Target, a bacterial GIY-YIG domain-containing protein: MKKGRKREWAVYILRCGDGSLYTGIAKDVAARVERHRRGKGAAYTRTHLPVRLVYQEPRRTRSSALIREAQIKRMSRSSKKKMICGRYAGIDKIQN

Starting nanobody: EVQLVESGGGVVQPGRSLRLSCAASGFTLSDYNMHWVRQAPGKGLEWIGNIFFDGDTYYNPSLKSLVTISRDDSTNTLYLQMNSLRAEDTAIYYCARAPPYYTYGGREFVSWGKGTLVTVSS

Computed backbone of the complex, before any changes:
Amino acid sequence: MKKGRKREWAVYILRCGDGSLYTGIAKDVAARVERHRRGKGAAYTRTHLPVRLVYQEPRRTRSSALIREAQIKRMSRSSKKKMICGRYAGIDKIQN
Amino acid sequence: EVQLVESGGGVVQPGRSLRLSCAASGFTLSDYNMHWVRQAPGKGLEWIGNIFFDGDTYYNPSLKSLVTISRDDSTNTLYLQMNSLRAEDTAIYYCARAPPYYTYGGREFVSWGKGTLVTVSS
């Protein structure tokens, strides 16, 4: 599985200029974020610049990424923010 | 280079309040999710809470009524206010920085300071 293609699908979240959170999918998240930054992404992000990446989650297939995107879009803003921070209640992964 | 320097620790009497500071350099605090964690003698790390880059805070439920996290963007300084201190709050307190973006299943923290010791004793 982890030996898959170099550019797997991913669900990502951007922080927009007004503080809102935008969810999308891409095979090349870095390239997609750059398109958003240049105003060549989605209509929403064009009117809410600047944007920056705050979360990504790899998915094996486009179909799986679309399903996950829909799930994330249904989440409350508070739930999205907790997810973006990781599992803060489980700090057993703190490393040097 | 990224640096986090905690200060404000010391010996305090039970029932008193204490405010800890974390001076950040090499990055802008409001671009990152920032955390406070502590380690009591002989214990593991305990998460205290965080401040999201928009200023919202989330706390460990067991500590929620006793602590407040805030940030001063003009001085690039993170704060932890602790109230009604008890002997069990004796610990080394650390501030920690999250990565620029979180990858699912990845690390929640990528940098932390040396800590500041708080001793709550009569």

The site spans a target strand (R52 to P58), nearby R15, a helix (K81 to C85) and the loop after it (G86 to I94). Numbering is sequential along each chain. All structures and binding changes here come from computer prediction, not from experiment. Each step edits the current lead, initially the starting nanobody. Edited residues are the binder's, and those they touch are the target's.

Problem 1. Binder N33 rests on C85, and F52 on K81, I84 and C85. What does N33→V + F52→K do?

Solution. The variant ranks far lower, with no reliable pose. A lysine beside target K81 may replace aromatic packing with repulsion, though either edit could be responsible.

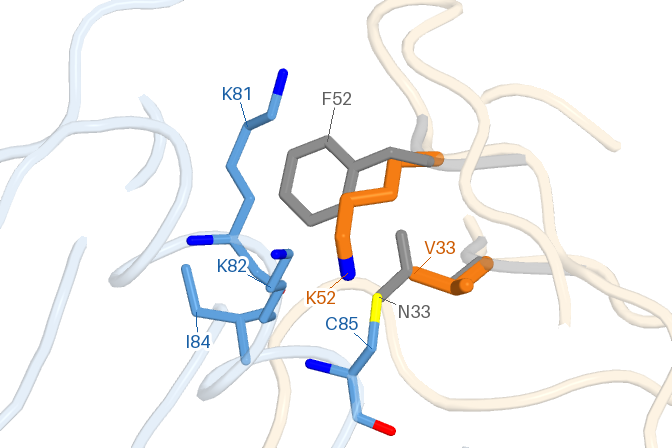
F52→K + N33→V overlaid on the earlier pose near target K81, I84 and C85, with old side chains gray, new ones orange and target residues blue. The close-ups each come from a single predicted structure, whose polar contacts are dashed; a bond that most other predictions lack is treated as absent in the text.

Problem 2. T103 hydrogen-bonds to Q56, Y104 pairs with Q56's backbone and touches E57, and F109 lies against I91 and I94. How does T103→S + Y104→R + F109→Y fare?

Solution. It ranks lower. S103 keeps the hydrogen bond but not its packing, and Y109 makes no lasting contact. R104 keeps the backbone pairing but approaches target R68, which probably repels it.

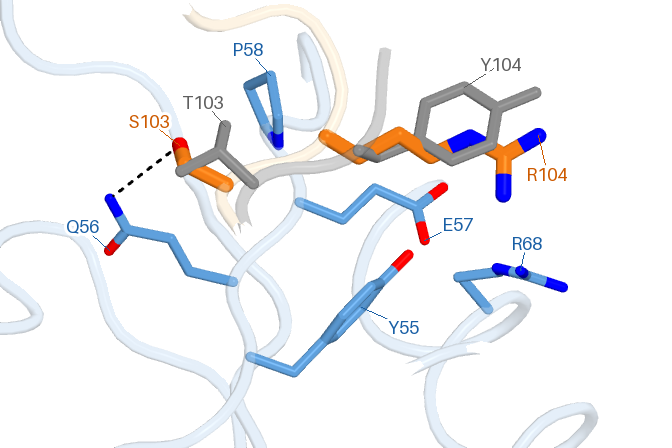
Y104→R + T103→S beside target Y55, Q56, E57 and R68.

Problem 3. Y102 pairs with the backbone of V54 and Q56 and touches Y55, I84 and G86, while R107 hydrogen-bonds to Q95. What follows from Y102→F + R107→F?

Solution. Predicted binding is much weaker, and the pose is uncertain. Both edits remove polar groups that may help position CDR3.

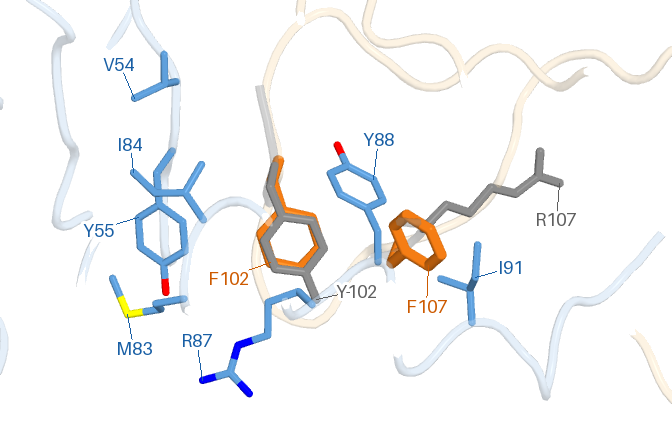
Y102→F + R107→F near target V54, Y55, I84 and Y88.

Problem 4. L29 in CDR1 and A98 and P99 in CDR3 have no consistent target contact. Does L29→I + A98→T + P99→G matter?

Solution. It ranks lower. The new residues also stay off the target, but binder V37 loses target I94, and binder E108 its bond to target R87. Trading rigid proline for glycine may loosen CDR3.

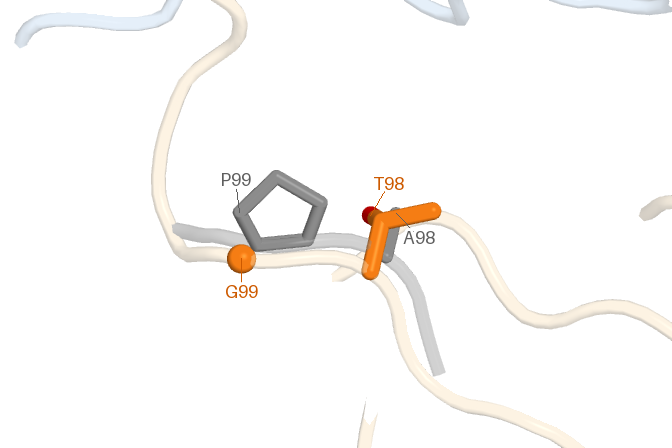
A98→T + P99→G, with no target residue near enough to draw.

Problem 5. F52 covers K81, I84 and C85, and F109 meets I91 and I94. What about F52→Q + F109→I?

Solution. The design is predicted to bind more weakly. In a shifted pose, Q52 reaches only C85 and I109 grazes I94. Glutamine probably covers the helix less well than a flat, nonpolar ring.

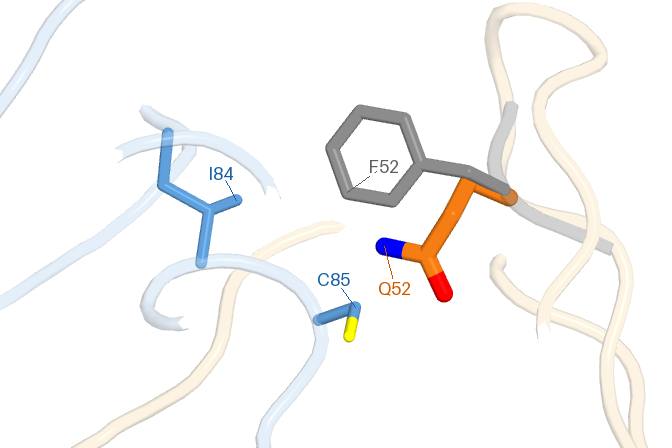
F52→Q by target I84 and C85, with the old binder overlaid on the new pose.

Problem 6. F52 sits on the helix, F53 on R15 and V54, and F109 on I91 and I94. How does F52→Y + F53→H + F109→Y compare?

Solution. It ranks far lower and cannot be placed with confidence. All three rings become more polar, which may make them costlier to bury.

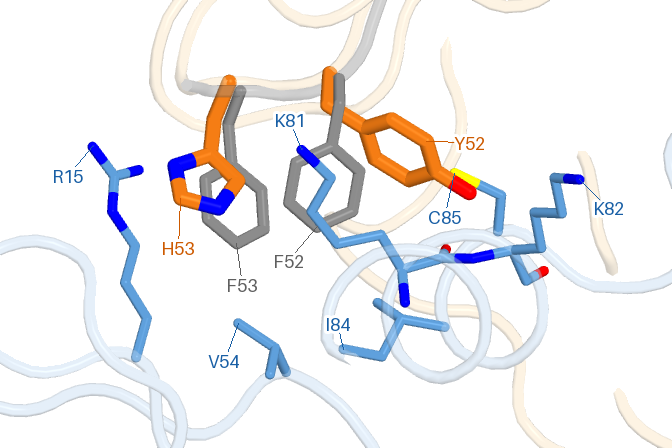
F52→Y + F53→H overlaid on the earlier pose, near target R15, V54, K81 and C85.

Problem 7. F52 touches K81, I84 and C85, and Y101 lies along L53, V54 and Q56. What does F52→Y + Y101→M bring?

Solution. Much weaker binding is predicted. M101 keeps those contacts and adds Y55, while Y52 exchanges I84 for K82. Binder V37 and L45 both lose target I94. The added hydroxyl may fit the helix poorly, but its effect is not isolated.

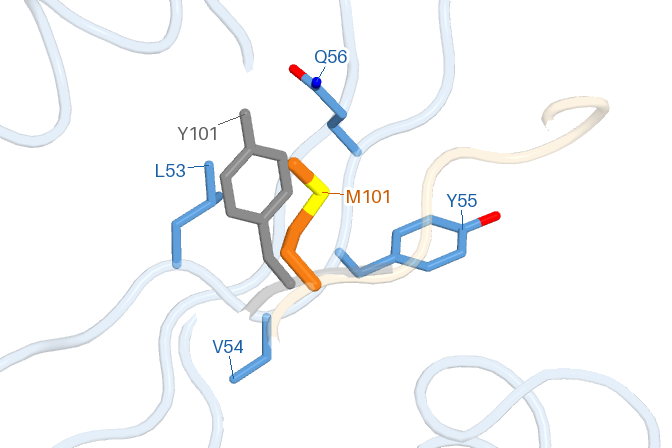
Y101→M along target L53 to Q56.

Problem 8. Y58 rests on K81 and K82, Y102 spans the strand, I84 and G86, and F109 touches I91 and I94. Where does Y58→L + Y102→T + F109→Q rank?

Solution. Higher, and it becomes the current lead. The pose shifts: L58 keeps K82, Q109 only brushes A89, and binder H35 gains target Y88 and I91. T102 preserves the strand pairing, touches Y88 and hydrogen-bonds to I84's backbone. These gains may outweigh the lost aromatic packing.

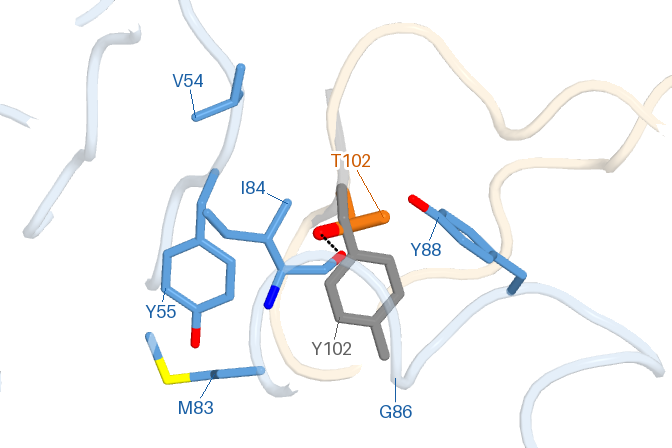
Y102→T among target V54, I84 and Y88.

Problem 9. D54 forms salt bridges with R77 and K81, and T102 bonds to the strand and I84. What is the effect of D54→Y + T102→Y?

Solution. Predicted binding tightens, making this the current lead. With another shift, Y54 lies against R15 and Y102 regains Y55 and G86, still paired with the strand. Binder F52 recovers target I84, and binder W47 gains target C85 and I91. Broader packing seems to repay the lost salt bridges.

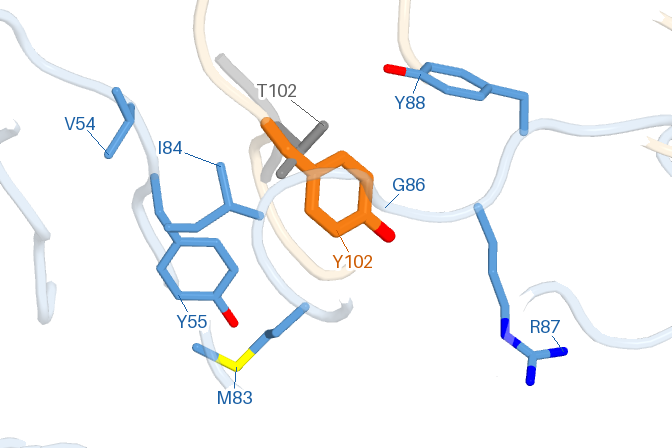
T102→Y among target V54, Y55 and G86.

Problem 10. N50 touches C85, and E108 touches Y88. What does N50→I + E108→V change?

Solution. The rank is about level, so the current lead stays. I50 still meets C85, while V108 leaves the target. Binder W112 gains target I94, perhaps offsetting lost packing on target Y88.

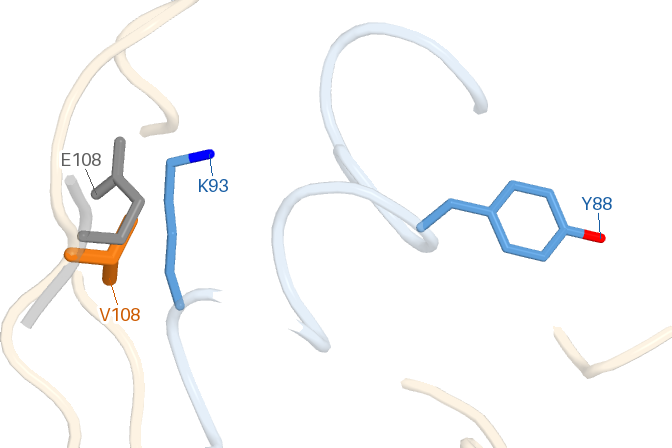
E108→V near target Y88 and K93.

Problem 11. Binder F53 now lies on target R52 and V54, and D56 grazes K81. How does F53→W + D56→T do?

Solution. It ranks lower. W53 adds R15 and T56 still grazes K81, but binder T57 loses its backbone hydrogen bond to K81. That loss may outweigh the larger ring's reach.

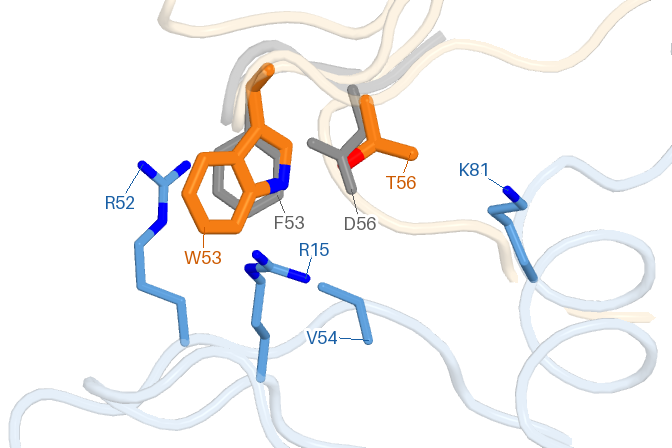
F53→W + D56→T with target R15, R52, V54 and K81.

Problem 12. Y102 and Y104 both pair with the target strand's backbone and lean on Y55. What happens with Y102→I + Y104→N?

Solution. The rank drops sharply, and no dependable pose emerges. Backbone pairing does not itself need a ring, so the side chains probably help hold this segment in place.

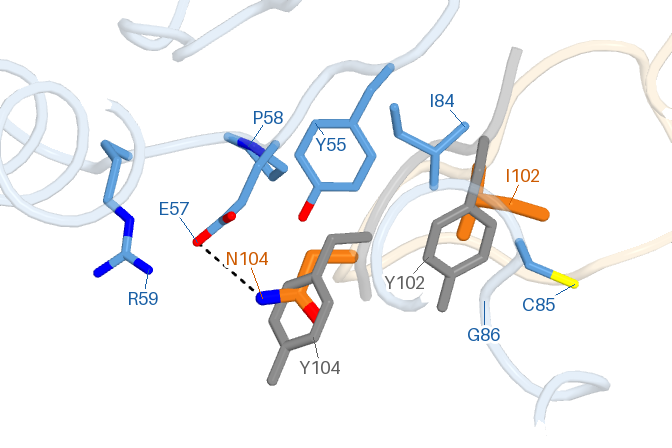
Y102→I + Y104→N near target Y55, E57 and G86.

Problem 13. Binder F52 covers the helix, and F53 covers target R52 and V54. What comes of F52→Q + F53→V?

Solution. This pair is predicted to bind far more weakly. Q52 holds only C85, V53 scarcely reaches target R52, and binder T57 and L58 lose target K81. The smaller side chains apparently leave CDR2 poorly seated.

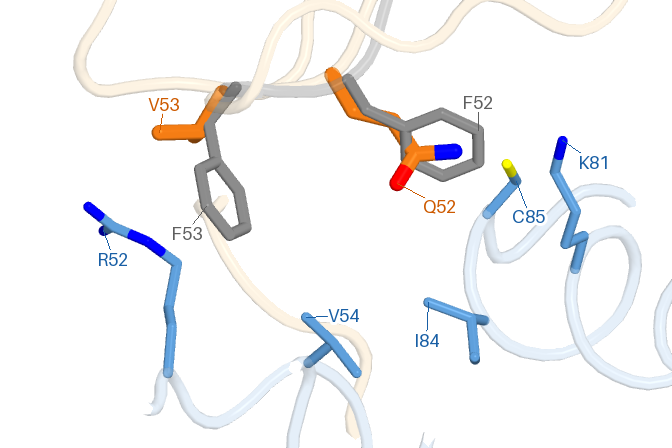
F52→Q + F53→V facing target R52, V54, I84 and C85.

Problem 14. H35 touches Y88, and Y104 contacts Y55, Q56 and E57. How does H35→V + Y104→Q turn out?

Solution. It ranks far lower, without a trustworthy pose. Removing both rings may weaken support at the loop and strand together.

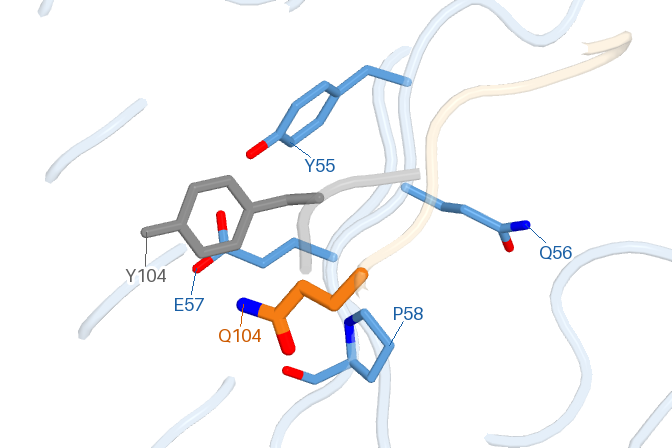
Y104→Q overlaid on the earlier pose beside target Y55 to P58.

Problem 15. F53 contacts target R52 and V54, and E108 rests on Y88. What does F53→W + E108→R do?

Solution. It ranks higher and becomes the current lead. The pose shifts, W53 adds R15, and R108 hydrogen-bonds to the backbone of C85 and G86. Arginine plausibly suits the exposed carbonyls at the helix's end. Since W53 also appeared in lower-ranked step 11, R108 may matter more, but neither is tested alone.

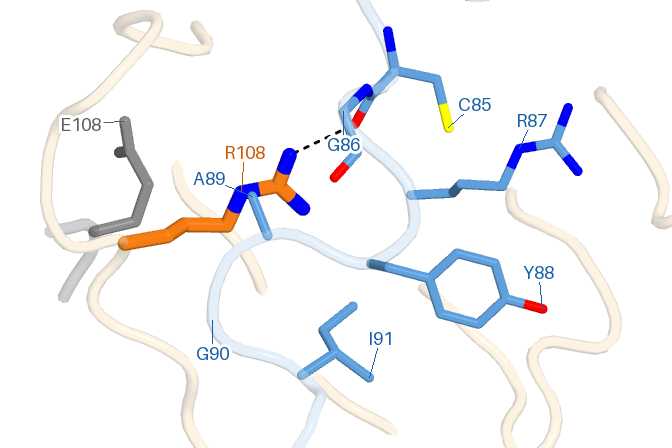
E108→R beside target C85, G86 and Y88.

Problem 16. L58 touches K81, K82 and C85, R108 bonds to C85 and G86, and V110 skims G90 and I91. What about L58→W + R108→W + V110→H?

Solution. Modelled binding is far weaker. W58 loses C85, W108 packs against I84 to G86 without arginine's hydrogen bonds, and H110 has no stable partner. Binder W47 and N50 also lose C85, suggesting that the added bulk disturbs the fit around the helix.

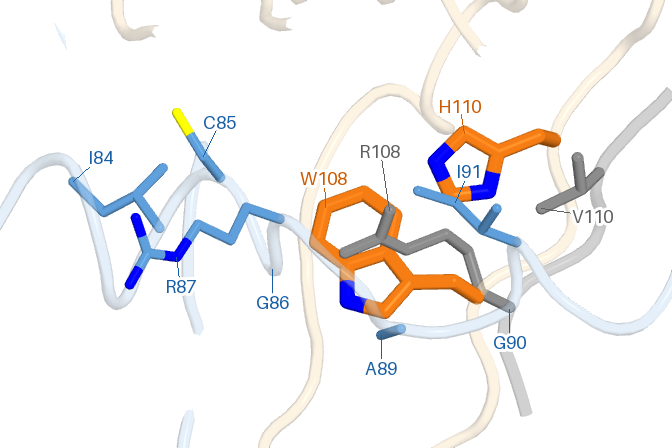
R108→W + V110→H near target C85, G86, G90 and I91.

Problem 17. Y54 lies on R15, and L58 on K81, K82 and C85. Where does Y54→D + L58→F land?

Solution. It ranks far lower. D54 restores salt bridges to R77 and K81, but the pose moves: F58 misses C85, and binder W47, F52 and W53 lose target C85, I84 and R52, respectively. Charge pairing seems a poor substitute for this packing.

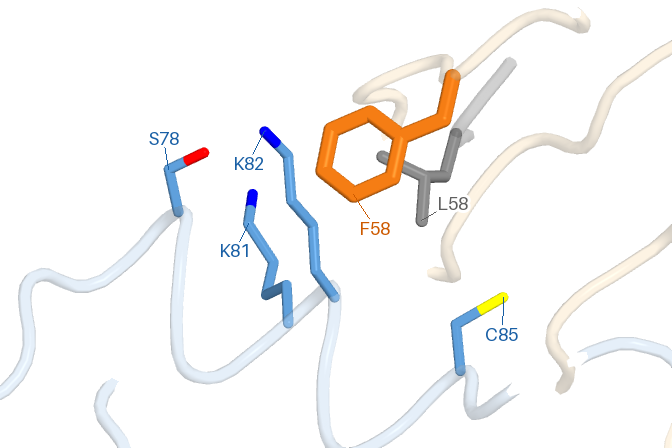
L58→F by target K81, K82 and C85.

The best design comes from step 15 and ranks far higher than the start. It carries F53→W + D54→Y + Y58→L + E108→R + F109→Q: EVQLVESGGGVVQPGRSLRLSCAASGFTLSDYNMHWVRQAPGKGLEWIGNIFWYGDTLYNPSLKSLVTISRDDSTNTLYLQMNSLRAEDTAIYYCARAPPYYTYGGRRQVSWGKGTLVTVSS

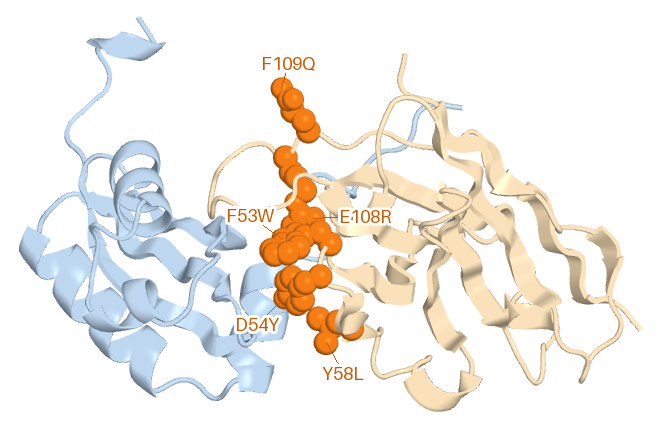
The final complex, with the target pale blue, the binder pale orange and side chains that differ from the start as orange spheres.

The predictions favor a binder that grips both strand and helix, though every step combines edits, so single-position preferences are inferred. Along the target strand, they favor tyrosines at binder 101, 102 and 104, with backbone pairing from the latter two and a hydrogen bond from T103. Threonine also serves at 102, hinting that a hydroxyl is useful there.

Against the helix, they favor phenylalanine at binder 52, a compact leucine at 58 and arginine at 108 to bond with the backbone. Large aromatics at 53 and 54 cover target R15, while binder H35, L45, W47 and W112 meet the target loop, and 109 need not be aromatic. They disfavor polar replacements at 52, losing the ring at 104, bulky rings at 58, and salt bridges gained at the expense of packing around target I84 and C85.